# Fitting a helical minibinder to CtsR

A protein surface that mixes oily side chains with polar and charged ones poses a double problem: a binder must shield the former from water without leaving the latter buried and unpartnered. Here that surface belonged to the clostridial transcriptional regulator CtsR.

Target sequence: MVRLSDVIEAFIKDMLNTSQDGVLELQRNELAARFRCAPSQINYVLSTRFTIERGYYIESRRGGGGCIRIMRMNVEKDDYILYLLFNAVGDSLSQACADNIIDQLSENGDINDRIAALMRSAVSDKAIEAPSADRDKIRAGIMKSMLVALLSF

Starting binder, 76 residues: SAPSPFSAAAYRKLALFIARAKKKGENAELLVKIMLPGEKNEAIYNIAMEIARGKYTEEEADELMKKVLEKLEAQQ

Predicted structure:
């Protein structure tokens, strides 16, 4: 049985393959309308089928409501960590966002469960004894330091 | 303003990564645009793009980025 997620994936891959520079700009709502599905189904396909490990970058364009850019490139493990450093962590990072990054690294096999647990502990609110207004900035710095150390291996 | 020490280390690693991509024949300029889409520091963006366009070893790329970061710190 052909699933809707497989059809959506094939359509996006076909458009990327016919793209001259390996870059595809899409509006999330146009895809949902085309396939007569909820936007959450489009998000599911993008998050599960177009991952950095599979050689895809996805970004939301600034100021574009629902606009996404999908780019194909040859991505190695260190490429993913560098992408996180410059696009996911920023100057301020909540504990929830930090935990999501660590979970993704663990799920990808980039870190083992023991290292993931250590990283979560290091960036937790309890570990960062600072006023709440400063914790997210300090957490971002700690996360950047850990990600840079992972590149050294 | 000059980046934090942790951000400076990340920029130096990025310089190595760009040089590696260029040596492999990959689109290193596109990589700079993807990795630094909102980079506010013109000197950092310009040296990253110079590395992407040039024929630099990893060691040369690191030194180029290091010099830019040191210059930015000295201006504070």
């Amino acid at each position: 049985m052909v699933r809707l997620s497989d059809v959506i994936e094939a359509f996006i891959k076909d458009m990327l393959n016919t793209s001259q520079d390996g870059v595809l700009e899409l509006q999330r709502n146009e895809l949902a309308a085309r396939f007569r599905c909820a936007p959450s189904q489009i998000n599911y396909v993008l998050s599960t089928r177009f991952t950095i490990e599979r050689g895809y970058y996805i970004e939301s364009r600034r100021g574009g409501g629902g606009c996404i850019r999908i780019m194909r490139m040859n991505v190695e493990k260190d490429d993913y960590i560098l992408y996180l450093l410059f696009n996911a962590v920023g100057d301020s990072l909540s504990q929830a966002c930090a935990d999501n990054i660590i979970d993704q690294l663990s799920e990808n096999g980039d870190i083992n469960d023991r290292i993931a647990a250590l990283m979560r502990s290091a960036v937790s609110d309890k570990a960062i004894e600072a006023p709440s207004a400063d914790r997210d900035k300090i957490r971002a710095g700690i996360m950047k330091s850990m990600l840079v150390a992972l590149l050294s291996f | 303003s000059a980046p934090s020490p942790f951000s400076a280390a990340a920029y130096r690693k990025l310089a190595l990564f760009i040089a590696r991509a260029k040596k492999k024949g990959e689109n290193a300029e596109l990589l700079v645009k993807i990795m630094l889409p909102g980079e506010k520091n013109e000197a950092i963006y310009n040296i990253a793009m110079e590395i992407a366009r040039g024929k630099y070893t990893e060691e040369e790329a690191d030194e180029l980025m290091k010099k830019v970061l040191e210059k930015l710190e000295a201006q504070q």

All structures and effects on binding were computed rather than measured, so they are at best reasonable guesses. Each mutant was made from, and compared with, the current lead, meaning the best binder design up to that point.

## Helix 1, helix 2 and the neighbouring loops

The first mutant carried E26L, in a binder loop. The starting design had no reliable placement on CtsR, so E26 had no assignable partners. The predicted verdict was a loss, and the start remained the current lead. The mutant could not be placed either, leaving the result unexplained.

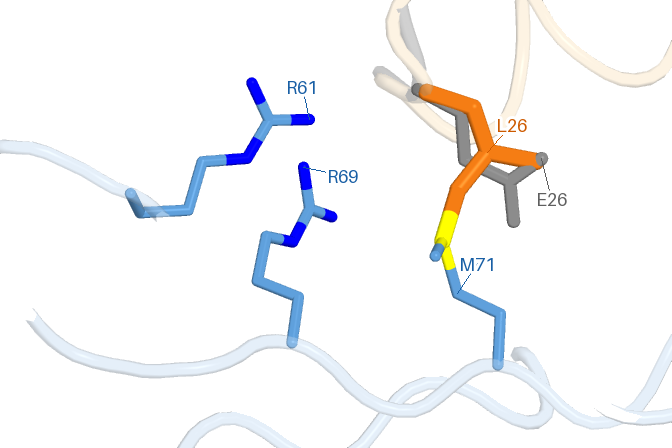
E26L near target R61, R69 and M71, with the old binder laid onto the new pose (old side chain gray, new one orange, target residues blue). In every panel, a dashed line is a polar contact in that particular model; the text counts only contacts that most of the models share.

Next came S7M in helix 1 and L31M in helix 2, again without known prior contacts. For this pair, predicted binding improved greatly, and both mutations were carried forward. The binder now took a definite position, with M7 against target L85, F86 and K144, while M31 found no consistent partner. Methionine probably supplied a hydrophobic anchor that serine could not, although neither mutation was tested alone.

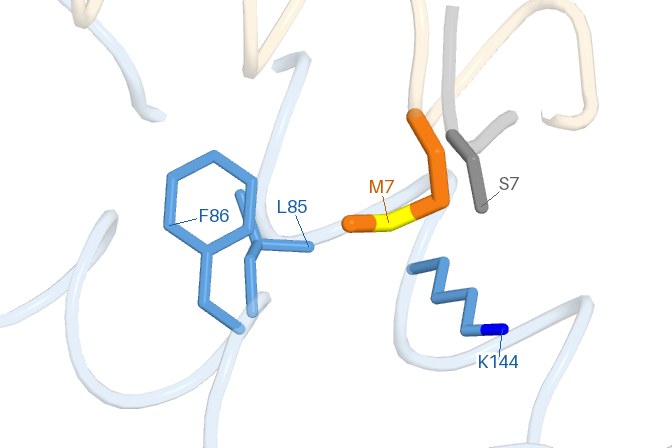
S7M with target L85, F86 and K144.

Y11L changed a tyrosine resting on target F86, and M35F a methionine lying against target D79, L82 and Y83, its backbone hydrogen-bonded to N87. Under these mutations, modelled affinity moved downward, and they were dropped. Both new residues kept those contacts, and F35 added target M73, but binder K13 lost target L151 and binder L14 lost target L82. Either change in shape may have shifted helix 1.

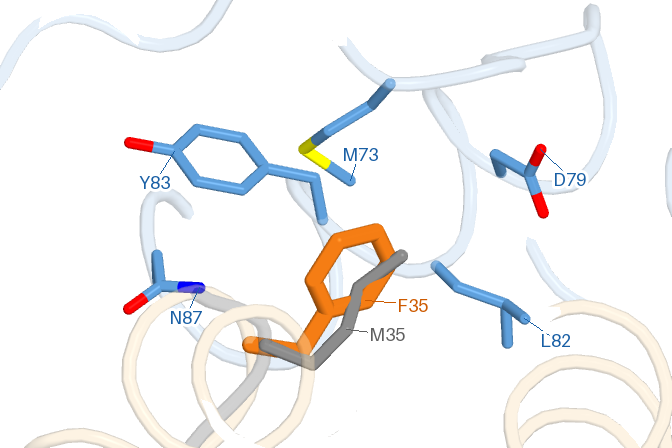
M35F with target M73, D79, L82, Y83 and N87.

A10K in helix 1 and L36F in a loop altered two residues that both touched target F86. This mutant's predicted binding fell far short of the current lead's. It had no dependable pose, perhaps because a long charged side chain or a bulkier ring could not be accommodated beside F86.

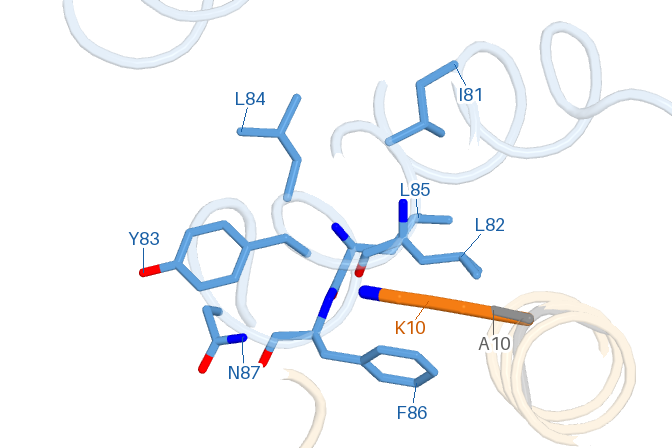
A10K laid onto the earlier design's pose, with target residues I81 through N87.

## Along the face of helix 1

M7D replaced the methionine on target L85, F86 and K144, while K13F replaced a lysine against target L151. The computed verdict was neutral, and the current lead stood. D7 formed a salt bridge with target K144 but approached the like-charged D91. F13 kept the L151 contact, binder F17 joined it there, and binder A10 reached target L85. These additions may have offset the lost methionine packing.

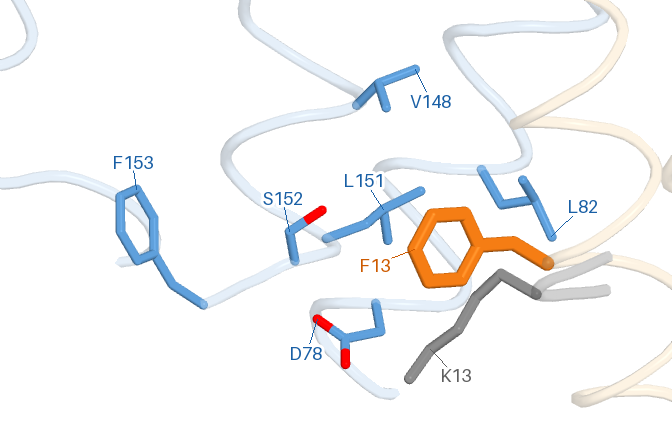
K13F with target D78, L82, V148 and L151.

F17R exchanged a phenylalanine that only grazed target D79. The predicted consequence was improved binding, and this mutant became the current lead. R17 formed salt bridges with target E76 and D79 and a hydrogen bond to the backbone of N74. Binder R20 and K24 also paired with E76, and binder F6 gained target V148, though binder L14 left target L82. A long cation evidently suited this acidic patch better than a ring with little to pack against.

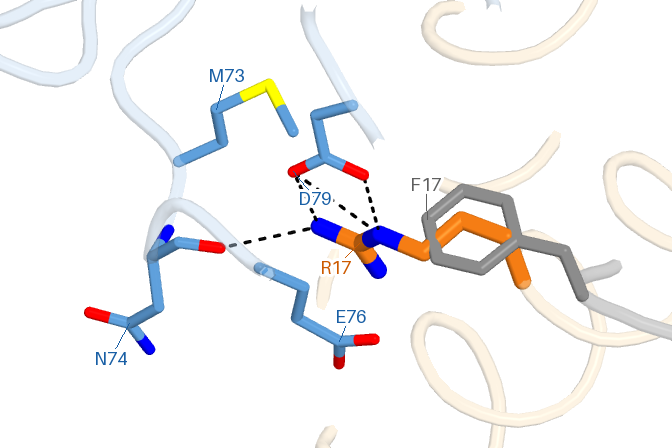
F17R with target M73, N74, E76 and D79.

F6L and A10W changed residues lying, respectively, on target S145 and V148 and on target F86. With these mutations, expected affinity moved sharply downward. No trustworthy pose remained. Crowding by tryptophan was a plausible cause, but this pair alone could not separate it from the change at position 6.

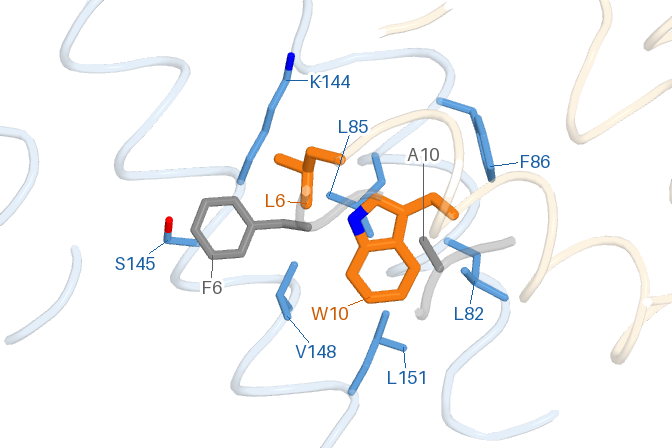
A10W and F6L with target L85, F86, S145 and V148.

## Around helix 2 and the edges of the site

G38N in a loop and A48M in helix 3 affected residues with no persistent target contact. The mutant's modelled binding paralleled the current lead's, and it was not kept. Neither new side chain engaged CtsR. Binder F6 lost target V148 and binder M35 lost target L82, apparently at little cost.

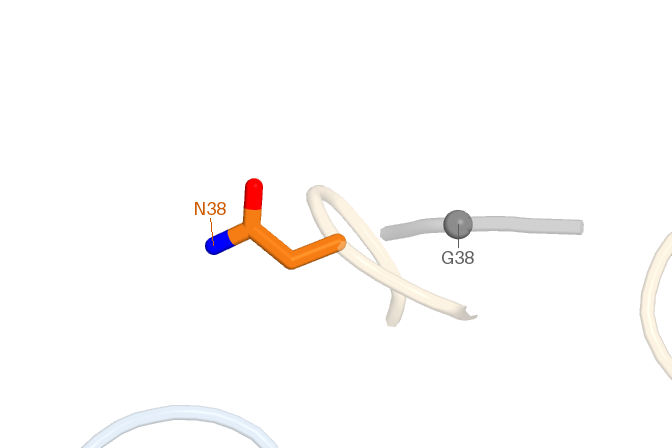
G38N, with no target residue near enough to draw.

F6Y added a hydroxyl to the ring on target S145 and V148. Alongside it, I34N replaced a helix 2 residue that touched target Y57 and made a backbone hydrogen bond to N87. The predicted verdict was neutral. Y6 kept its packing and hydrogen-bonded to S145, while N34 stayed on Y57 and bonded to the backbone of target I58 instead of N87. Binder E26 and N27 reached target M73 and M71, respectively, and binder K13 left target L82. The new interactions may have balanced those given up.

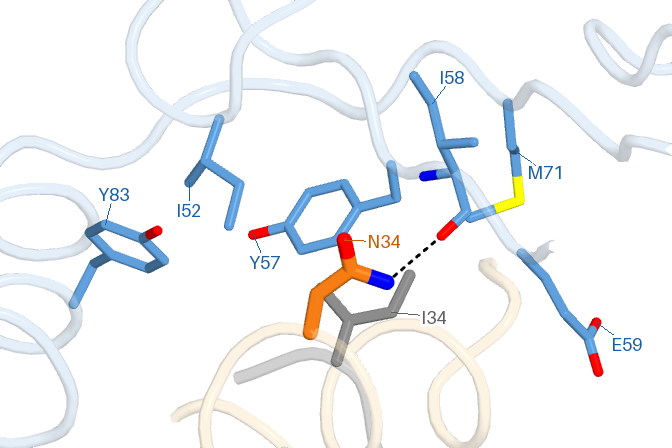
I34N with target I52, Y57, I58 and Y83.

L14H changed a leucine on target F86, and I34V shortened the isoleucine on target Y57. As a consequence, computed binding worsened greatly. H14 still touched F86, and V34 touched target Y57 and M73 without the bond to N87. The preceding mutant had tolerated losing that bond, so suspicion fell on placing polar histidine in an oily patch, though the two mutations were not separated.

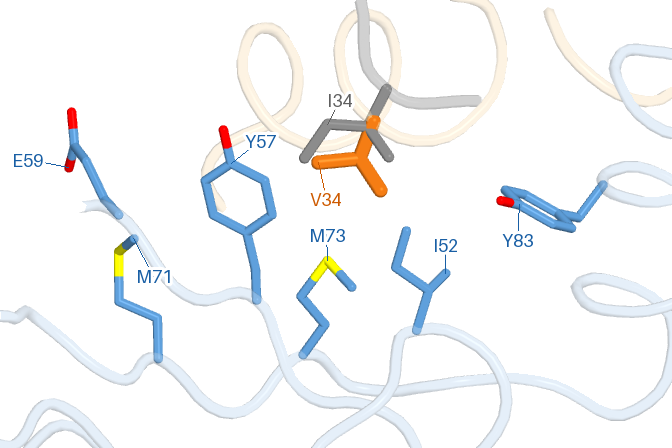
I34V with target Y57, M71, M73 and Y83.

E26L was then made in the current lead, where the glutamate hydrogen-bonded to target N74. Under this mutation, predicted affinity hardly moved. L26 lay against target D21, and binder R17 lost its bond to the N74 backbone. The new packing may have compensated. The same mutation had scored worse in the starting design, showing that its effect depended on the background.

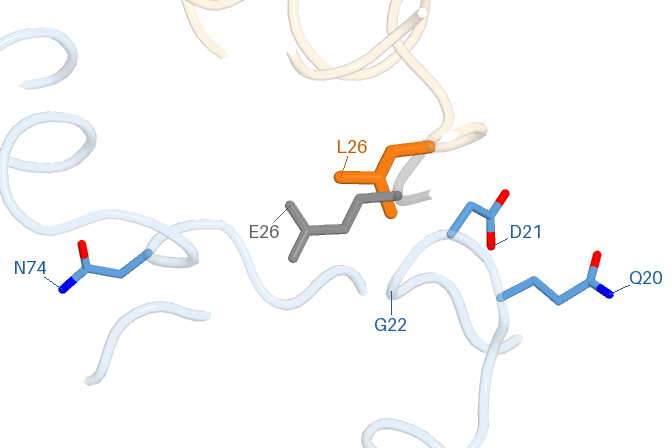
E26L with target Q20, D21, G22 and N74.

## The inner and outer sides of helix 1

M7I altered the methionine on target L85, F86 and K144, and A10F the alanine on F86. In the prediction, this mutant badly underperformed the current lead. I7 retained only K144, whereas F10 spread over target L85, F86, V148 and L151, and binder K13 lost target L82. The ring may have wedged the surfaces apart despite its added contacts, and the reduced packing at position 7 may also have mattered.

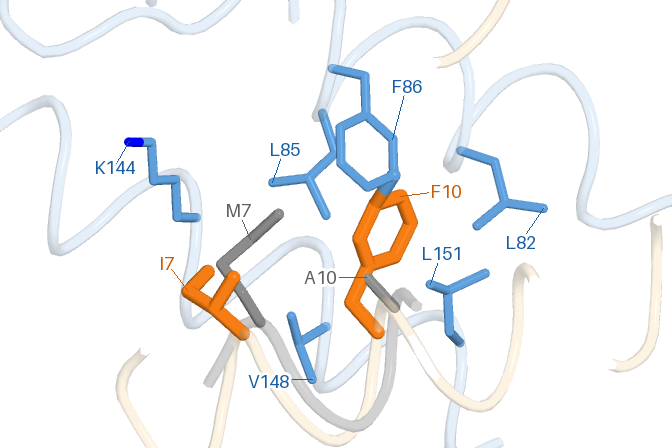
A10F and M7I with target L85, F86, K144, V148 and L151.

L16R changed a helix 1 leucine that had no regular partner on CtsR. The modelled verdict was neutral. R16 found none either, presumably because this position faced away from the site. Elsewhere, binder K13 gained packing against target D78, and binder F6 lost target V148.

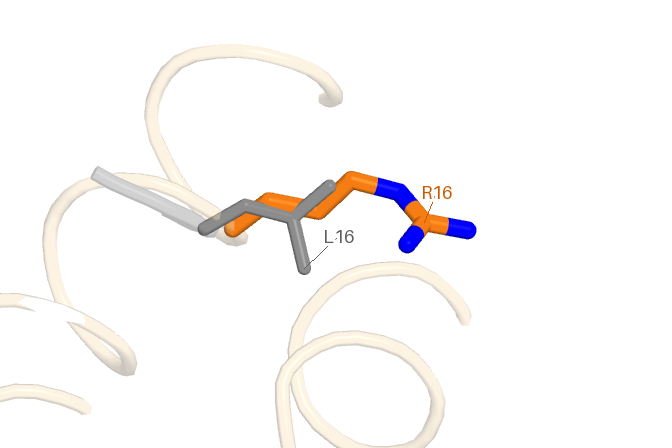
L16R, with no target residue within drawing range.

A10W was next made alone, replacing the methyl group against target F86. Its predicted consequence was far worse binding. The binder again lacked a credible placement, so tryptophan was sufficient for the damage without F6L. Together with the lysine and phenylalanine mutants, this suggested that position 10 had room only for a small side chain.

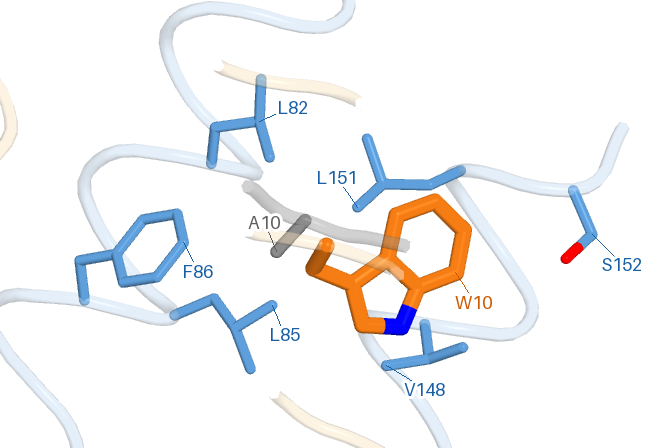
A10W with target L82, L85, F86, V148 and L151.

K13Y removed a lysine that formed a salt bridge with target D78, touched L82 and L151, and bonded to the L151 backbone. M31F replaced a methionine that by now lay on target M71 and M73. Under the pair, expected affinity stayed about level. Y13 kept only the packing on L151, F31 only M73, and binder E26 lost its bond to target N74. The surrendered contacts seemed dispensable.

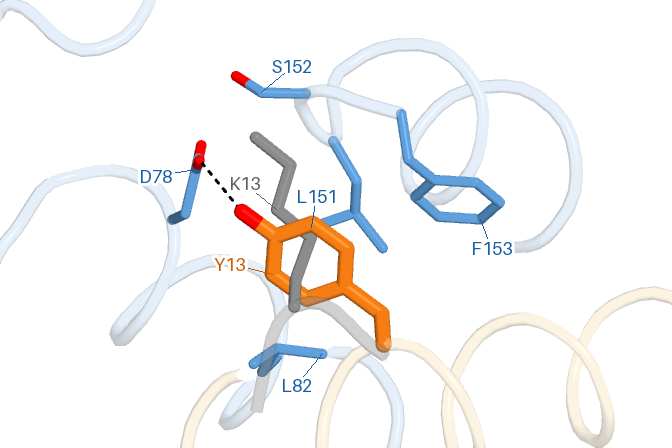
K13Y with target D78, L82, L151, S152 and F153.

Y11F and Y45F each removed a hydroxyl, the first from a ring on target F86, the second from a helix 3 ring outside the interface. This mutant's computed binding roughly matched that of the current lead, which was retained. F11 still met F86, and F45 remained unengaged, suggesting that neither hydroxyl contributed much.

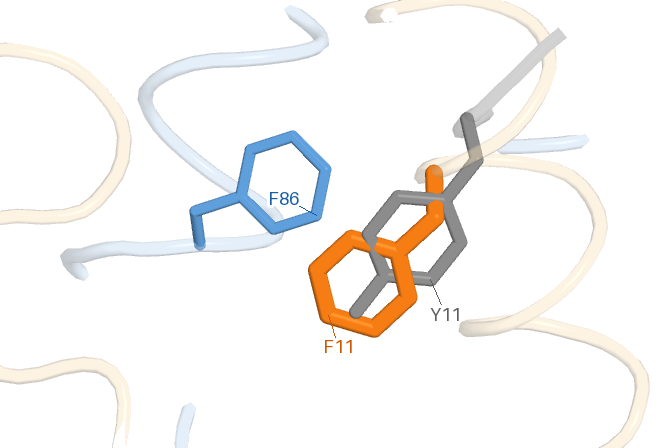
Y11F with target F86.

F6V shrank the side chain on target S145 and V148, while K55G changed a loop residue without a stable target contact. The predicted verdict was a gain, and both mutations were kept. V6 touched target K144 as well as S145 and V148. Binder L14 and R17 gained target L82 as binder K13 left it, and binder E26 packed against target N74. Valine may have let helix 1 settle more snugly, but an indirect effect of glycine could not be excluded.

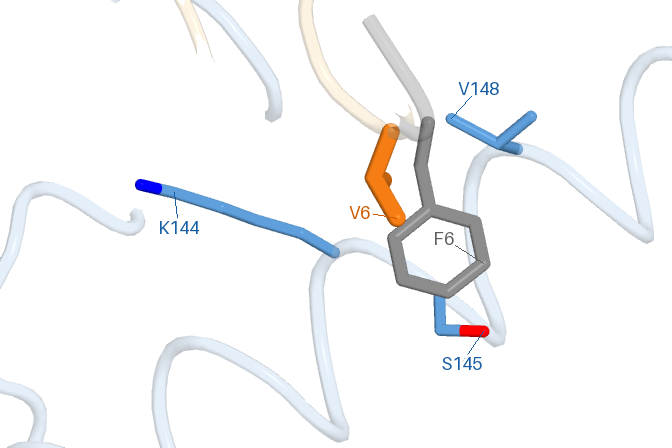
F6V with target K144, S145 and V148.

## The interface as a whole

That mutant was the best design overall, carrying F6V, S7M, F17R, L31M and K55G. Its interface was confidently modelled, and its predicted binding ranked far above that of the start.

Final sequence: SAPSPVMAAAYRKLALRIARAKKKGENAELMVKIMLPGEKNEAIYNIAMEIARGGYTEEEADELMKKVLEKLEAQQ

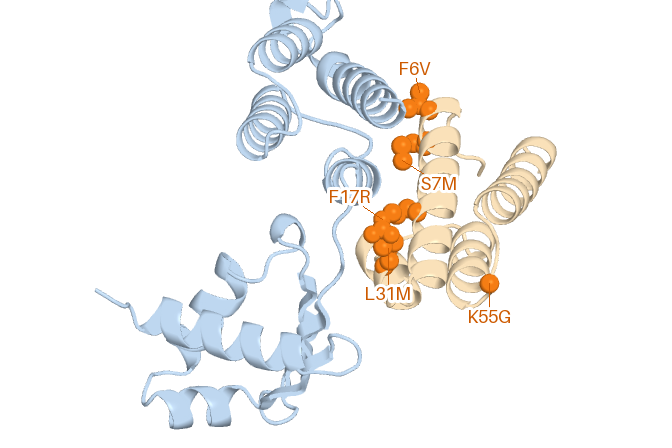
The final complex, with the target pale blue, the binder pale orange and side chains that differ from the start as orange spheres.

The predictions favored a hydrophobic face on binder helix 1, gathered around target F86: methionine at 7, alanine at 10, tyrosine or phenylalanine at 11 and leucine at 14, supported by loop residue L36. Aspartate at 7 was tolerated alongside K13F. Valine at 6, tested only with K55G, fitted against target K144, S145 and V148. From helix 2, binder L30, I34 and M35 covered the adjoining surface around target Y57, M71, M73 and Y83.

They also favored positive charge opposite target E76 and D79, supplied by binder R17 together with R20 and K24. Binder positions 13, 16 and 31 accepted the alternatives tried with little change once a pose was established. The combinations Y11L with M35F, and especially L14H with I34V, were disfavored. The clearest thing to avoid was bulk at binder position 10, since every mutant that enlarged this alanine was predicted to bind far worse.